# Substitutions in a nanobody against UPF0225 protein Rfer_3964

A tryptophan, set on a strand amid tyrosines, a phenylalanine and a methionine, marked the binding site on UPF0225 protein Rfer_3964 from Pseudomonadota. The binder was a 118-residue nanobody (VHH). All structures and binding effects described here were inferred by computation, not observed.

Target sequence: MKKNLHPARAACPCDSGETYGNCCGPWHAGLADGVYAPTPEALMRSRYSAYVLGLIDYLLATWHPSTSPGELELPPLKWLGLELRHAQATGEAGVVEFVARYRENGRAGRMHETSRFVREDGRWYYIDGVLAQDDTQA

Starting nanobody: QVQLQESGGGLVQAGGSLRLSCAASGTLIKINDMGWYRQAPGKERELVAGIYPMSALRYADSVKSRFTISRDNAKNTVYLQMNSLKPEDTAVYYCAAKPPSRKEFDYWGQGTQVTVSS

The two are predicted to dock like this:
């Protein structure tokens, strides 16, 4: 079954407050044509939306080759929202701190990650990230 | 500095199930990339299953649909549920972790033996 893209006028899954067409949609649709997310924050939001929408090829294409799993499957999680905490680009390096909320098997969960990005050949890539300690789950 | 401790191995008949656990300790941060590797006698160590950022998953073709990797972040523990076991799954199973900014899985457990009898 062919997956349909999210409607352009619908809210963007990344919780930016913009529509999909004015937020992550252009990056998803334009990747093959060299239209790339312009900042680490835009890339992180577009990757979060790709997780929500099941766009595996987008996730792999925006993953830095040195750290990419090369192929992947998505877990049976329902993503509930994204909160951006901090985003910074310094030269060719970027950092984004975020909290993503999810539900798995009826249980709520959250991921608090600080992610690293690099710009190479005119485009940003996700490298890796660390999960923060979560006092509510300790 | 990171210590990985496997458990759950053992002897099982073909068609049976085992659940491996790997607890990670000795670090102030939770490691995002963890996985299970295995090594049978006379063979190279191979990736069995990996769990990655945003809980993205990867499986070796030989174990797809039979094995499931999962994580309990509250316990800093990764699991491997192994169903429909075959004698070919006999190996030492290693838990592995890749810290941030590393290219390779650098932390390894001691390994746990899984033996599947026909």
């Amino acid at each position: 079954m062919k997956k349909n893209l999210h409607p352009a006028r619908a809210a963007c899954p990344c919780d930016s407050g913009e529509t999909y067409g004015n937020c992550c949609g252009p990056w998803h649709a334009g990747l093959a044509d060299g239209v790339y997310a312009p900042t680490p924050e835009a890339l992180m939001r577009s990757r979060y939306s790709a997780y929500v929408l099941g766009l595996i090829d987008y996730l792999l294409a925006t993953w830095h080759p040195s750290t990419s799993p090369g192929e992947l499957e998505l877990p049976p999680l329902k993503w509930l929202g994204l909160e951006l905490r901090h985003a910074q680009a310094t030269g060719e390096a970027g950092v984004v701190e975020f909290v993503a909320r999810y539900r798995e098997n009826g249980r709520a969960g959250r991921m608090h990650e600080t992610s690293r990005f690099v710009r190479e050949d005119g485009r940003w890539y996700y490298i890796d990230g660390v999960l923060a300690q979560d006092d509510t789950q300790a | 500095q990171v210590q990985l401790q496997e458990s759950g191995g053992g002897l099982v008949q073909a068609g049976g199930s085992l659940r491996l656990s790997c607890a990670a300790s000795g670090t102030l941060i939770k490691i995002n990339d963890m996985g299970w590797y295995r090594q049978a006698p006379g063979k190279e160590r191979e990736l069995v299953a990996g769990i990655y950022p945003m809980s993205a998953l990867r499986y070796a073709d030989s174990v797809k649909s039979r094995f499931t990797i999962s994580r309990d972040n509250a316990k800093n523990t990764v699991y491997l549920q192994m169903n429909s076991l075959k004698p070919e799954d006999t190996a030492v199973y290693y838990c592995a972790a890749k810290p941030p900014s590393r290219k390779e899985f650098d932390y390894w457990g001691q390994g746990t033996q899984v033996t599947v009898s026909s």

Numbering is sequential along each chain and follows no antibody scheme.

In the starting model, that tryptophan, target Trp79, joined Tyr48, Tyr51, Phe98 and Met111 around Met54 of the nanobody's CDR2. The same loop continued along a target loop from Pro69 to Pro75, while CDR1 and CDR3 met the target stretch from Asp128 to Leu131. Each round made one substitution in the best nanobody so far, called the reference, and was judged against it.

## Round 1: Ala56Gln

It was Ala56Gln that came first, and predicted binding worsened sharply. In CDR2, Ala56 had rested its methyl group against target Leu72. With glutamine, the nanobody could not be placed reliably on the target, which suggested that a long polar side chain did not fit this close hydrophobic contact. Alanine stayed.

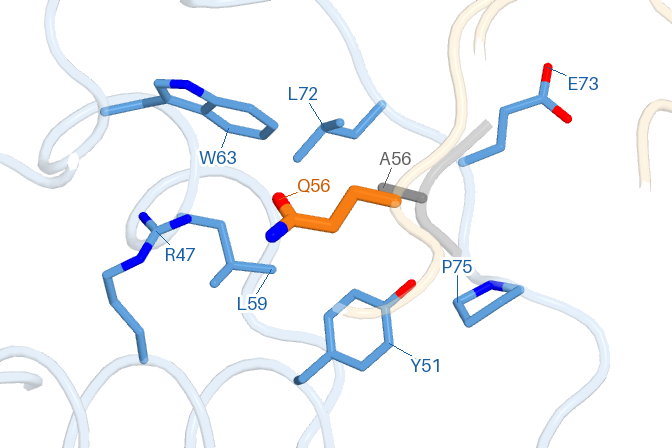
Ala56Gln, with the old side chain in gray, the new one in orange, and target residues including Tyr51, Trp63 and Leu72 in blue. In every panel, a dashed line is a polar contact in that particular model; some don't hold up in repeat predictions, and the text doesn't count them.

## Round 2: Tyr52Lys

Next came Tyr52Lys, which hurt predicted binding. Tyr52 in CDR2 had lain against target Pro69. Lysine kept that contact and also reached target Trp63, which exchanged its contact with binder Pro53 for one with binder Ala56. Aromatic rings stack well on proline, and a flexible, charged chain was probably a poorer partner. Tyrosine was retained.

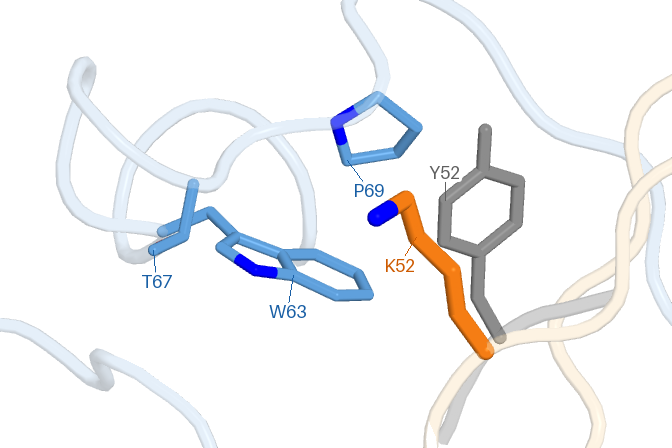
Tyr52Lys beside target Trp63, Thr67 and Pro69.

## Round 3: Pro100Ala

For Pro100Ala, computed binding was lower. The CDR3 proline had sat against target Val130, whereas alanine only grazed target Arg116, Asp128 and Val130. A new contact between binder Asn32 and target Gly129 did not compensate. The ring may have supplied both nonpolar surface and a fixed loop shape, and it was kept.

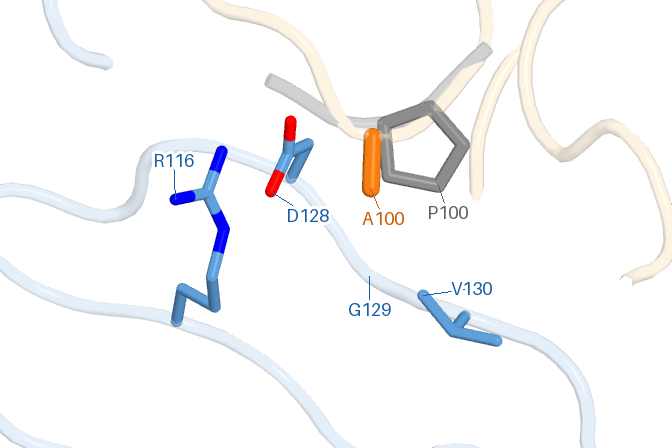
Pro100Ala near target Arg116, Asp128 and Val130.

## Round 4: Leu28Ser

Set against the reference, Leu28Ser was predicted to underperform by a wide margin. Leu28 in CDR1 had only brushed target Gln133, yet the serine variant had no dependable binding mode. The contacts did not explain so large a loss, though leucine may have supported the loop's own shape. The substitution was dropped.

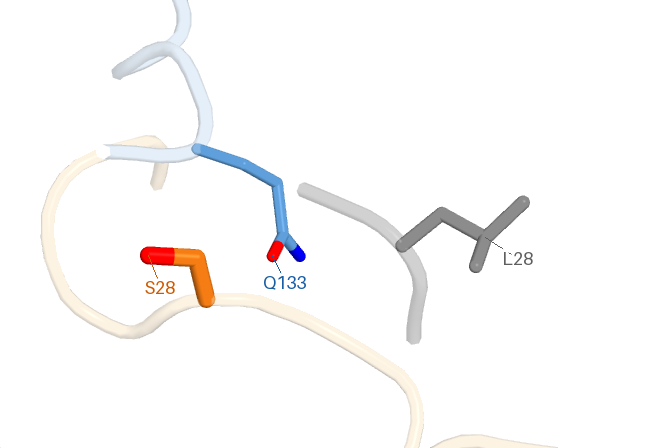
Leu28Ser laid onto the earlier design's pose, next to target Gln133.

## Round 5: Met54Trp

Frankly, Met54Trp looked like a step backward in the predictions. Tryptophan touched the same target residues as methionine: Tyr48, Tyr51, Trp79, Phe98 and Met111. Binder Ala56 gained contact with target Trp63, but hydrogen bonds were lost from binder Asn32 to target Glu113 and from the binder Pro53 backbone to target Tyr51. The rigid indole seemed to fit the pocket only by disturbing polar contacts around it. Methionine remained.

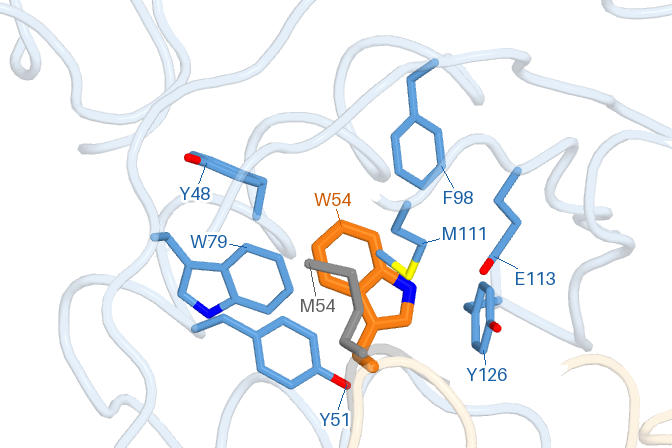
Met54Trp among target Tyr48, Tyr51, Trp79, Phe98, Met111 and Glu113.

## Round 6: Asn32Leu

With Asn32Leu, modelled binding worsened greatly. Asn32 in CDR1 had hydrogen-bonded to target Glu113 and the backbone of target Gly129 while leaning on target Leu131. Leucine is similar in size, but its side chain cannot form those bonds, and no convincing complex emerged. Covering a carboxylate without giving it a partner was a likely cost. Asparagine stayed.

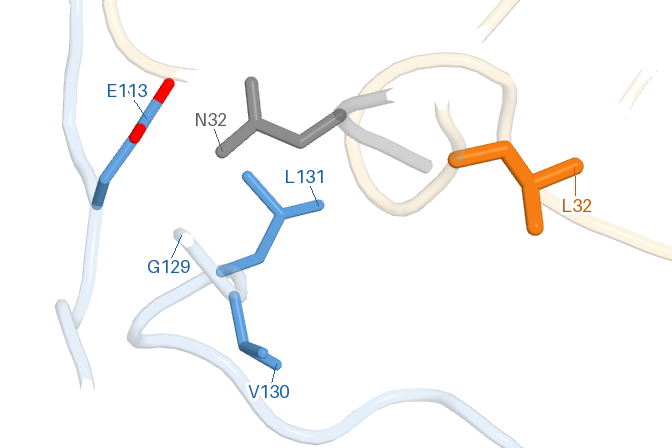
Asn32Leu facing target Glu113, Gly129 and Leu131.

## Round 7: Asn32Pro

Asn32Pro, at the same position, hurt computed binding. Proline preserved the contact with target Leu131, and binder Met54 picked up target Ala100, but the hydrogen bonds to target Glu113 and Gly129 disappeared. Both nonpolar replacements thus pointed to the value of the amide, and the reference was unchanged.

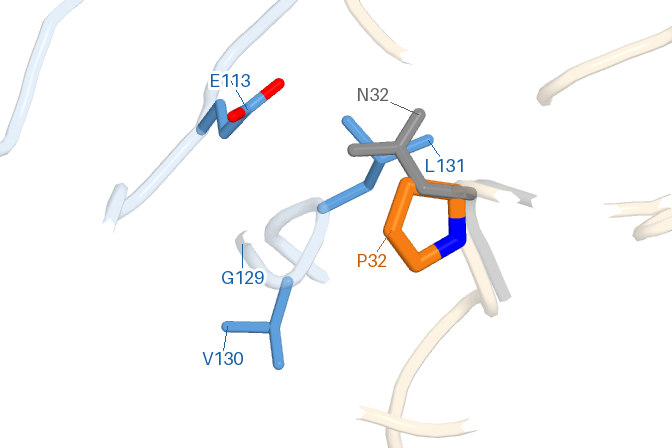
Asn32Pro with target Glu113, Gly129, Val130 and Leu131.

## Round 8: Tyr52Pro

For Tyr52Pro, predicted binding was far lower. The substitution removed the aromatic ring that had met target Pro69, and the nanobody's position became uncertain. Proline also restricts the backbone, so placing it directly before binder Pro53 may have distorted CDR2. It was not carried forward.

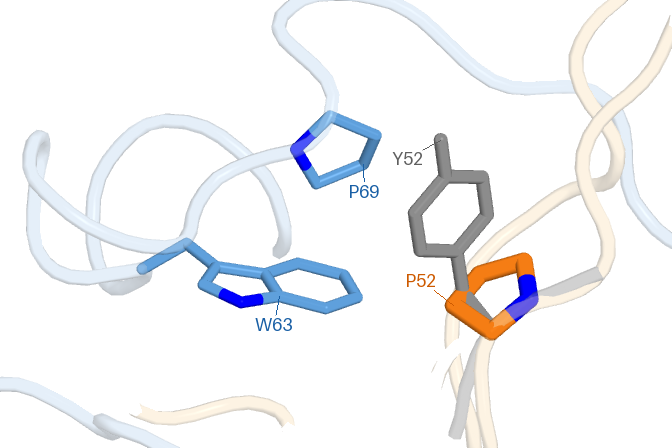
Tyr52Pro laid onto the earlier design's pose, near target Trp63 and Pro69.

## Round 9: Leu57Ala

Compared with the reference, Leu57Ala came out ahead in predicted binding. This CDR2 position held target Glu73 through a hydrogen bond between backbones, which alanine preserved. Leucine's contact with target Pro75 was lost, as was the bond from binder Asn32 to the target Gly129 backbone. These losses did not account for a gain, although a smaller side chain may have let the backbones pair with less strain. Leu57Ala became the reference.

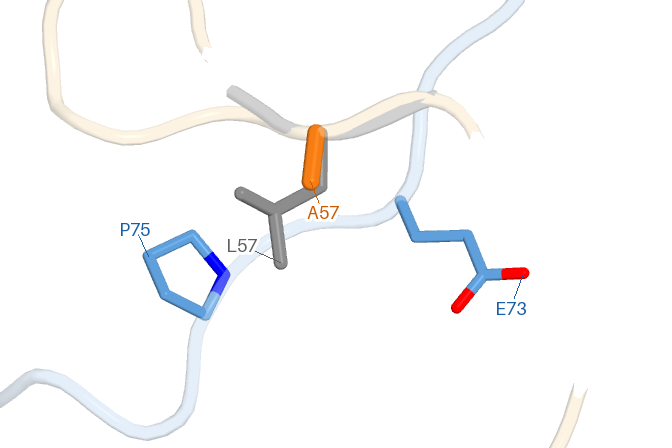
Leu57Ala alongside target Glu73 and Pro75.

## Round 10: Ile29Phe

On the Leu57Ala background, Ile29Phe looked like a long step backward in the modelling. In this reference, Ile29 of CDR1 lay against target Gln133, whereas in the starting design it had met target Val130. The phenylalanine variant gave no trustworthy placement, perhaps because that arrangement of the loop left the ring no suitable seat. The reference kept isoleucine.

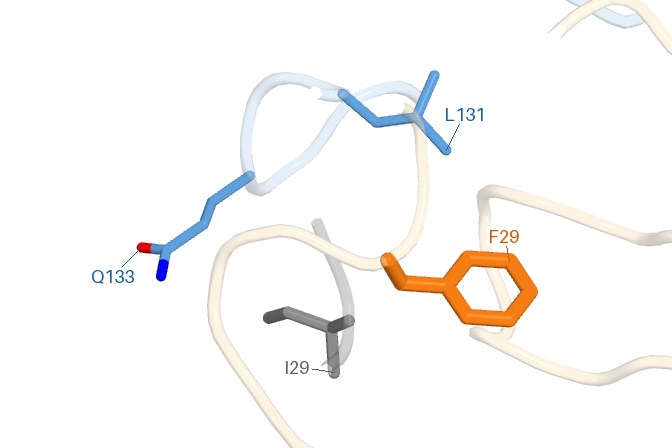
Ile29Phe laid onto the earlier design's pose, beside target Leu131 and Gln133.

## Round 11: Pro100Leu

It was Pro100Leu that followed, and expected binding fell steeply. Proline had been in contact with target Val130; with leucine, the complex was poorly defined. Since a smaller and a larger nonpolar residue had both lost ground, proline's compact shape or its restraint on CDR3 probably mattered more than hydrophobicity alone. Proline stayed.

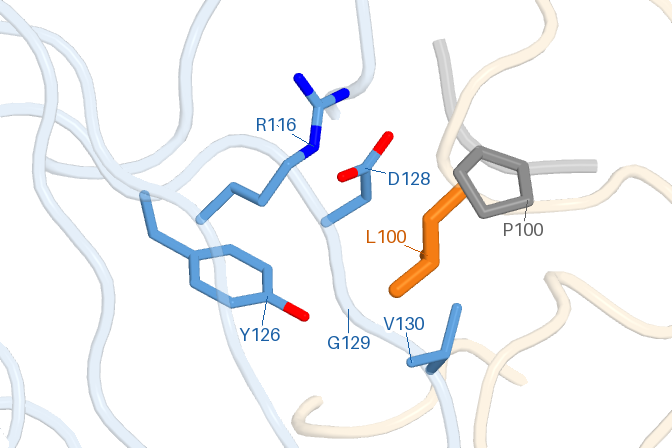
Pro100Leu laid onto the earlier design's pose, near target Arg116, Tyr126, Asp128 and Val130.

## Round 12: Met54Leu

Back in the aromatic pocket, Met54Leu hurt predicted binding. Leucine still touched target Tyr51, Trp79 and Phe98, but traded target Tyr48 and Ala100 for Met111. Binder Lys30 lost its backbone hydrogen bond with target Leu131, while binder Asn32 and Asn73 gained contacts with target Gly129 and Leu131, respectively. Taken with Met54Trp, this suggested that the pocket suited a long, flexible, unbranched chain. Methionine was retained.

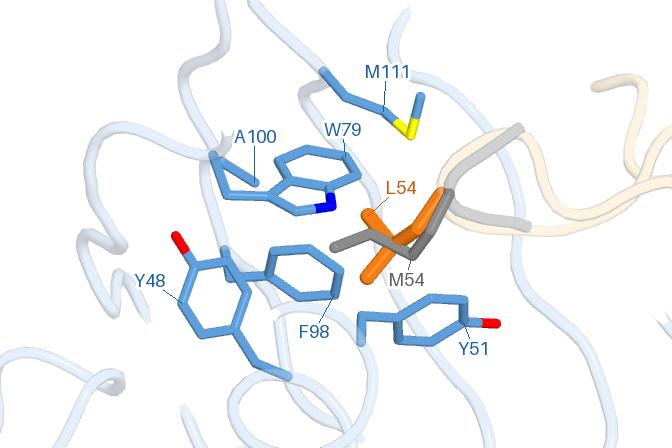
Met54Leu among target Tyr48, Tyr51, Trp79, Phe98, Ala100 and Met111.

## Round 13: Tyr52Ile

For Tyr52Ile, modelled binding was much lower. Tyrosine touched target Trp63 and Pro69 in this reference, and the isoleucine variant found no reliable orientation. Lysine, proline and isoleucine all lack a flat aromatic face, the simplest reading of why each fell short here. Tyrosine remained.

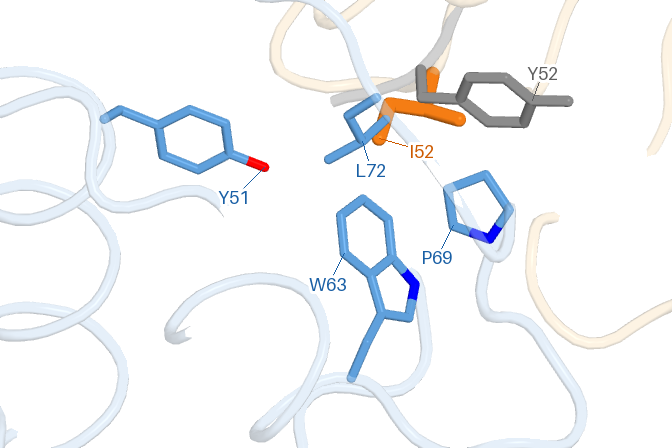
Tyr52Ile laid onto the earlier design's pose, with target Tyr51, Trp63, Pro69 and Leu72.

## Round 14: Ala56Pro

Ala56Pro honestly looked like a major setback for predicted binding. Alanine had nestled against target Leu72, but with proline no interface could be assigned with confidence. Although small and nonpolar, proline removes the backbone NH and may have forced an unsuitable turn on CDR2. It was set aside.

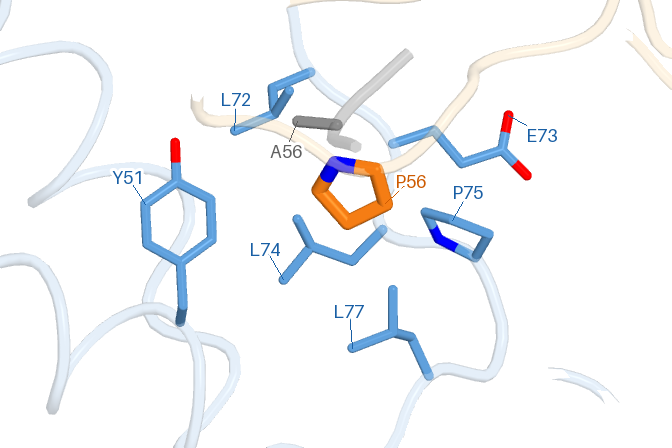
Ala56Pro near target Tyr51, Leu72, Leu74 and Pro75.

## Round 15: Ala56Val

Against the reference, Ala56Val was computed to underperform badly. The nanobody adopted a different pose, in which position 56 left target Leu72 for target Leu77, Trp79, Tyr102 and Met111. These contacts reflected a relocated binder and did not mean a better fit. Glutamine, proline and valine together suggested that the original spot had little room beyond a methyl group, and alanine stayed.

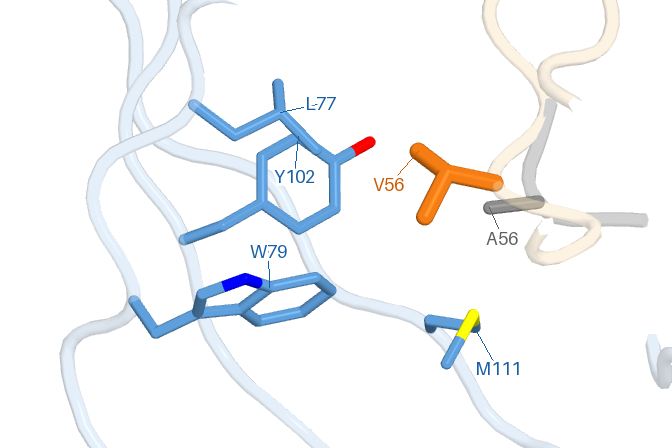
Ala56Val with the old binder laid onto the new pose, beside target Leu77, Trp79, Tyr102 and Met111.

## Round 16: Ser55Leu

With Ser55Leu, predicted binding improved. Serine in CDR2 had touched target Pro75, while leucine reached target Leu77, Tyr102 and Met111, a largely hydrophobic patch beside the pocket for binder Met54. Binder Asn32 regained its hydrogen bond to the target Gly129 backbone, and Asn73 in the binder's framework met target Met111. Burying the patch plausibly drove the gain. Leu57Ala + Ser55Leu became the reference.

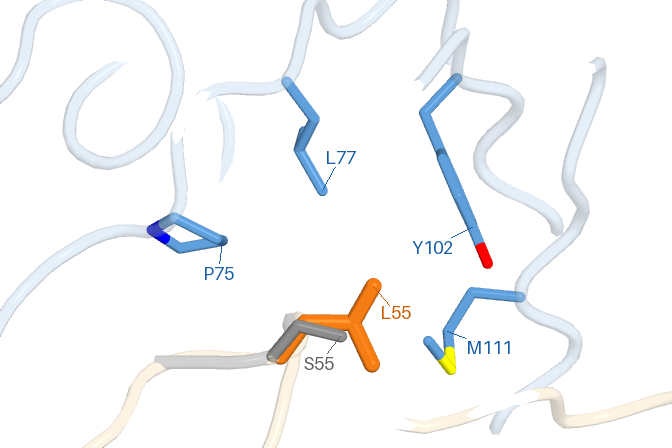
Ser55Leu with target Pro75, Leu77, Tyr102 and Met111.

## Round 17: Ile29Phe

Ile29Phe returned on the Leu57Ala + Ser55Leu background, and here it helped predicted binding. Ile29 now lay against target Val130, and phenylalanine kept that partner, possibly covering it more fully. In round 10, where the same substitution had fared far worse, isoleucine had faced target Gln133. The two references differed only by Ser55Leu, so that CDR2 change may have shifted how CDR1 sat on the target. Ile29Phe was carried forward.

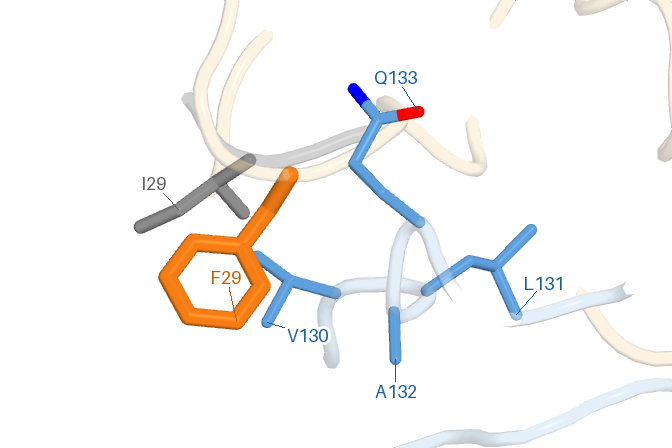
Ile29Phe beside target Val130, Leu131, Ala132 and Gln133.

## Round 18: Leu55Trp

For Leu55Trp, computed binding was far lower. Tryptophan kept leucine's contacts with target Leu77, Tyr102 and Met111, added target Pro75 and Leu131, and hydrogen-bonded to Tyr102. Target Met111 gained contact with binder Met54 but lost binder Asn73, and the backbone of binder Thr27 lost its hydrogen bond to target Gln133. The bulky ring may have pushed other parts of the interface out of place, though the contacts did not fully explain the size of the drop. Leucine stayed.

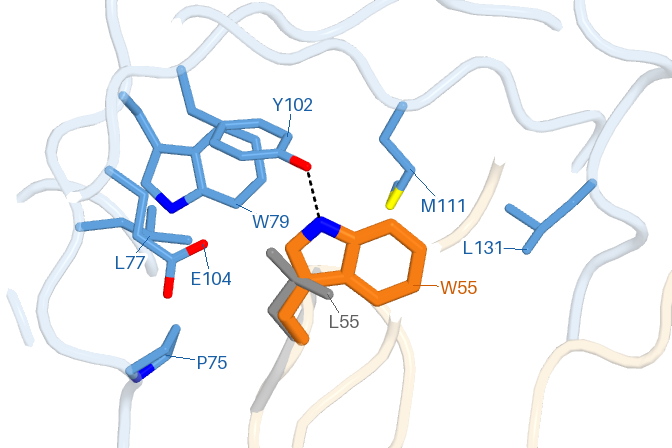
Leu55Trp among target Pro75, Leu77, Tyr102, Met111 and Leu131.

## Ile29Phe + Ser55Leu + Leu57Ala

The best design overall carried Ile29Phe + Ser55Leu + Leu57Ala. It was predicted to bind far better than the starting nanobody, and its interface was modelled with confidence.

Final nanobody: QVQLQESGGGLVQAGGSLRLSCAASGTLFKINDMGWYRQAPGKERELVAGIYPMLAARYADSVKSRFTISRDNAKNTVYLQMNSLKPEDTAVYYCAAKPPSRKEFDYWGQGTQVTVSS

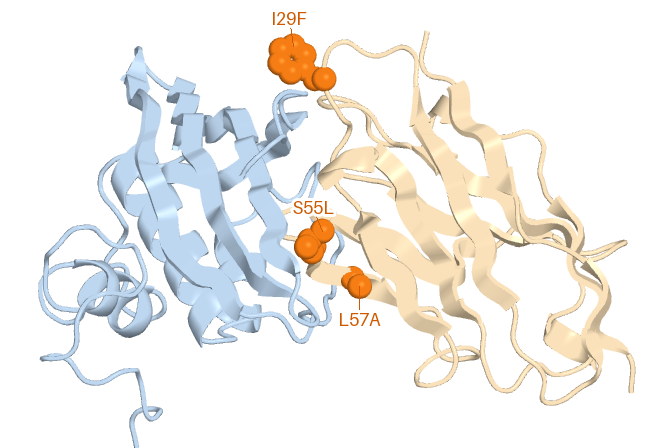
The whole final complex, with the target in pale blue, the binder in pale orange, and the side chains of Ile29Phe + Ser55Leu + Leu57Ala as orange spheres.

## What the predictions favored against this target

The predictions favored a hydrophobic CDR2 with closely matched side-chain sizes. Binder position 54 did best with flexible methionine in the pocket around target Trp79, and position 55 with leucine on target Leu77, Tyr102 and Met111. Aromatic tyrosine suited position 52, against target Pro69. Alanine suited both position 56, against target Leu72, and position 57, which held target Glu73 through its backbone.

In the other binder loops, the models preferred hydrogen-bonding Asn32 for target Glu113 and Gly129, and Pro100 on target Val130. Binder Phe29 also met Val130, but helped only once Leu55 was present. Around this core, binder Arg58 and Lys30 formed salt bridges with target Glu71 and Asp135, respectively, though neither position was varied.

The changes to avoid were tryptophan at binder position 54 or 55, leucine at 54, anything larger than alanine at 56, nonpolar residues at 32, and loss of the rings at 52 and 100. Serine at 28 was also strongly disfavored, despite that position's slight contact with the target. Touching more target residues did not by itself improve predicted binding, particularly when hydrogen bonds elsewhere were lost or the pose changed.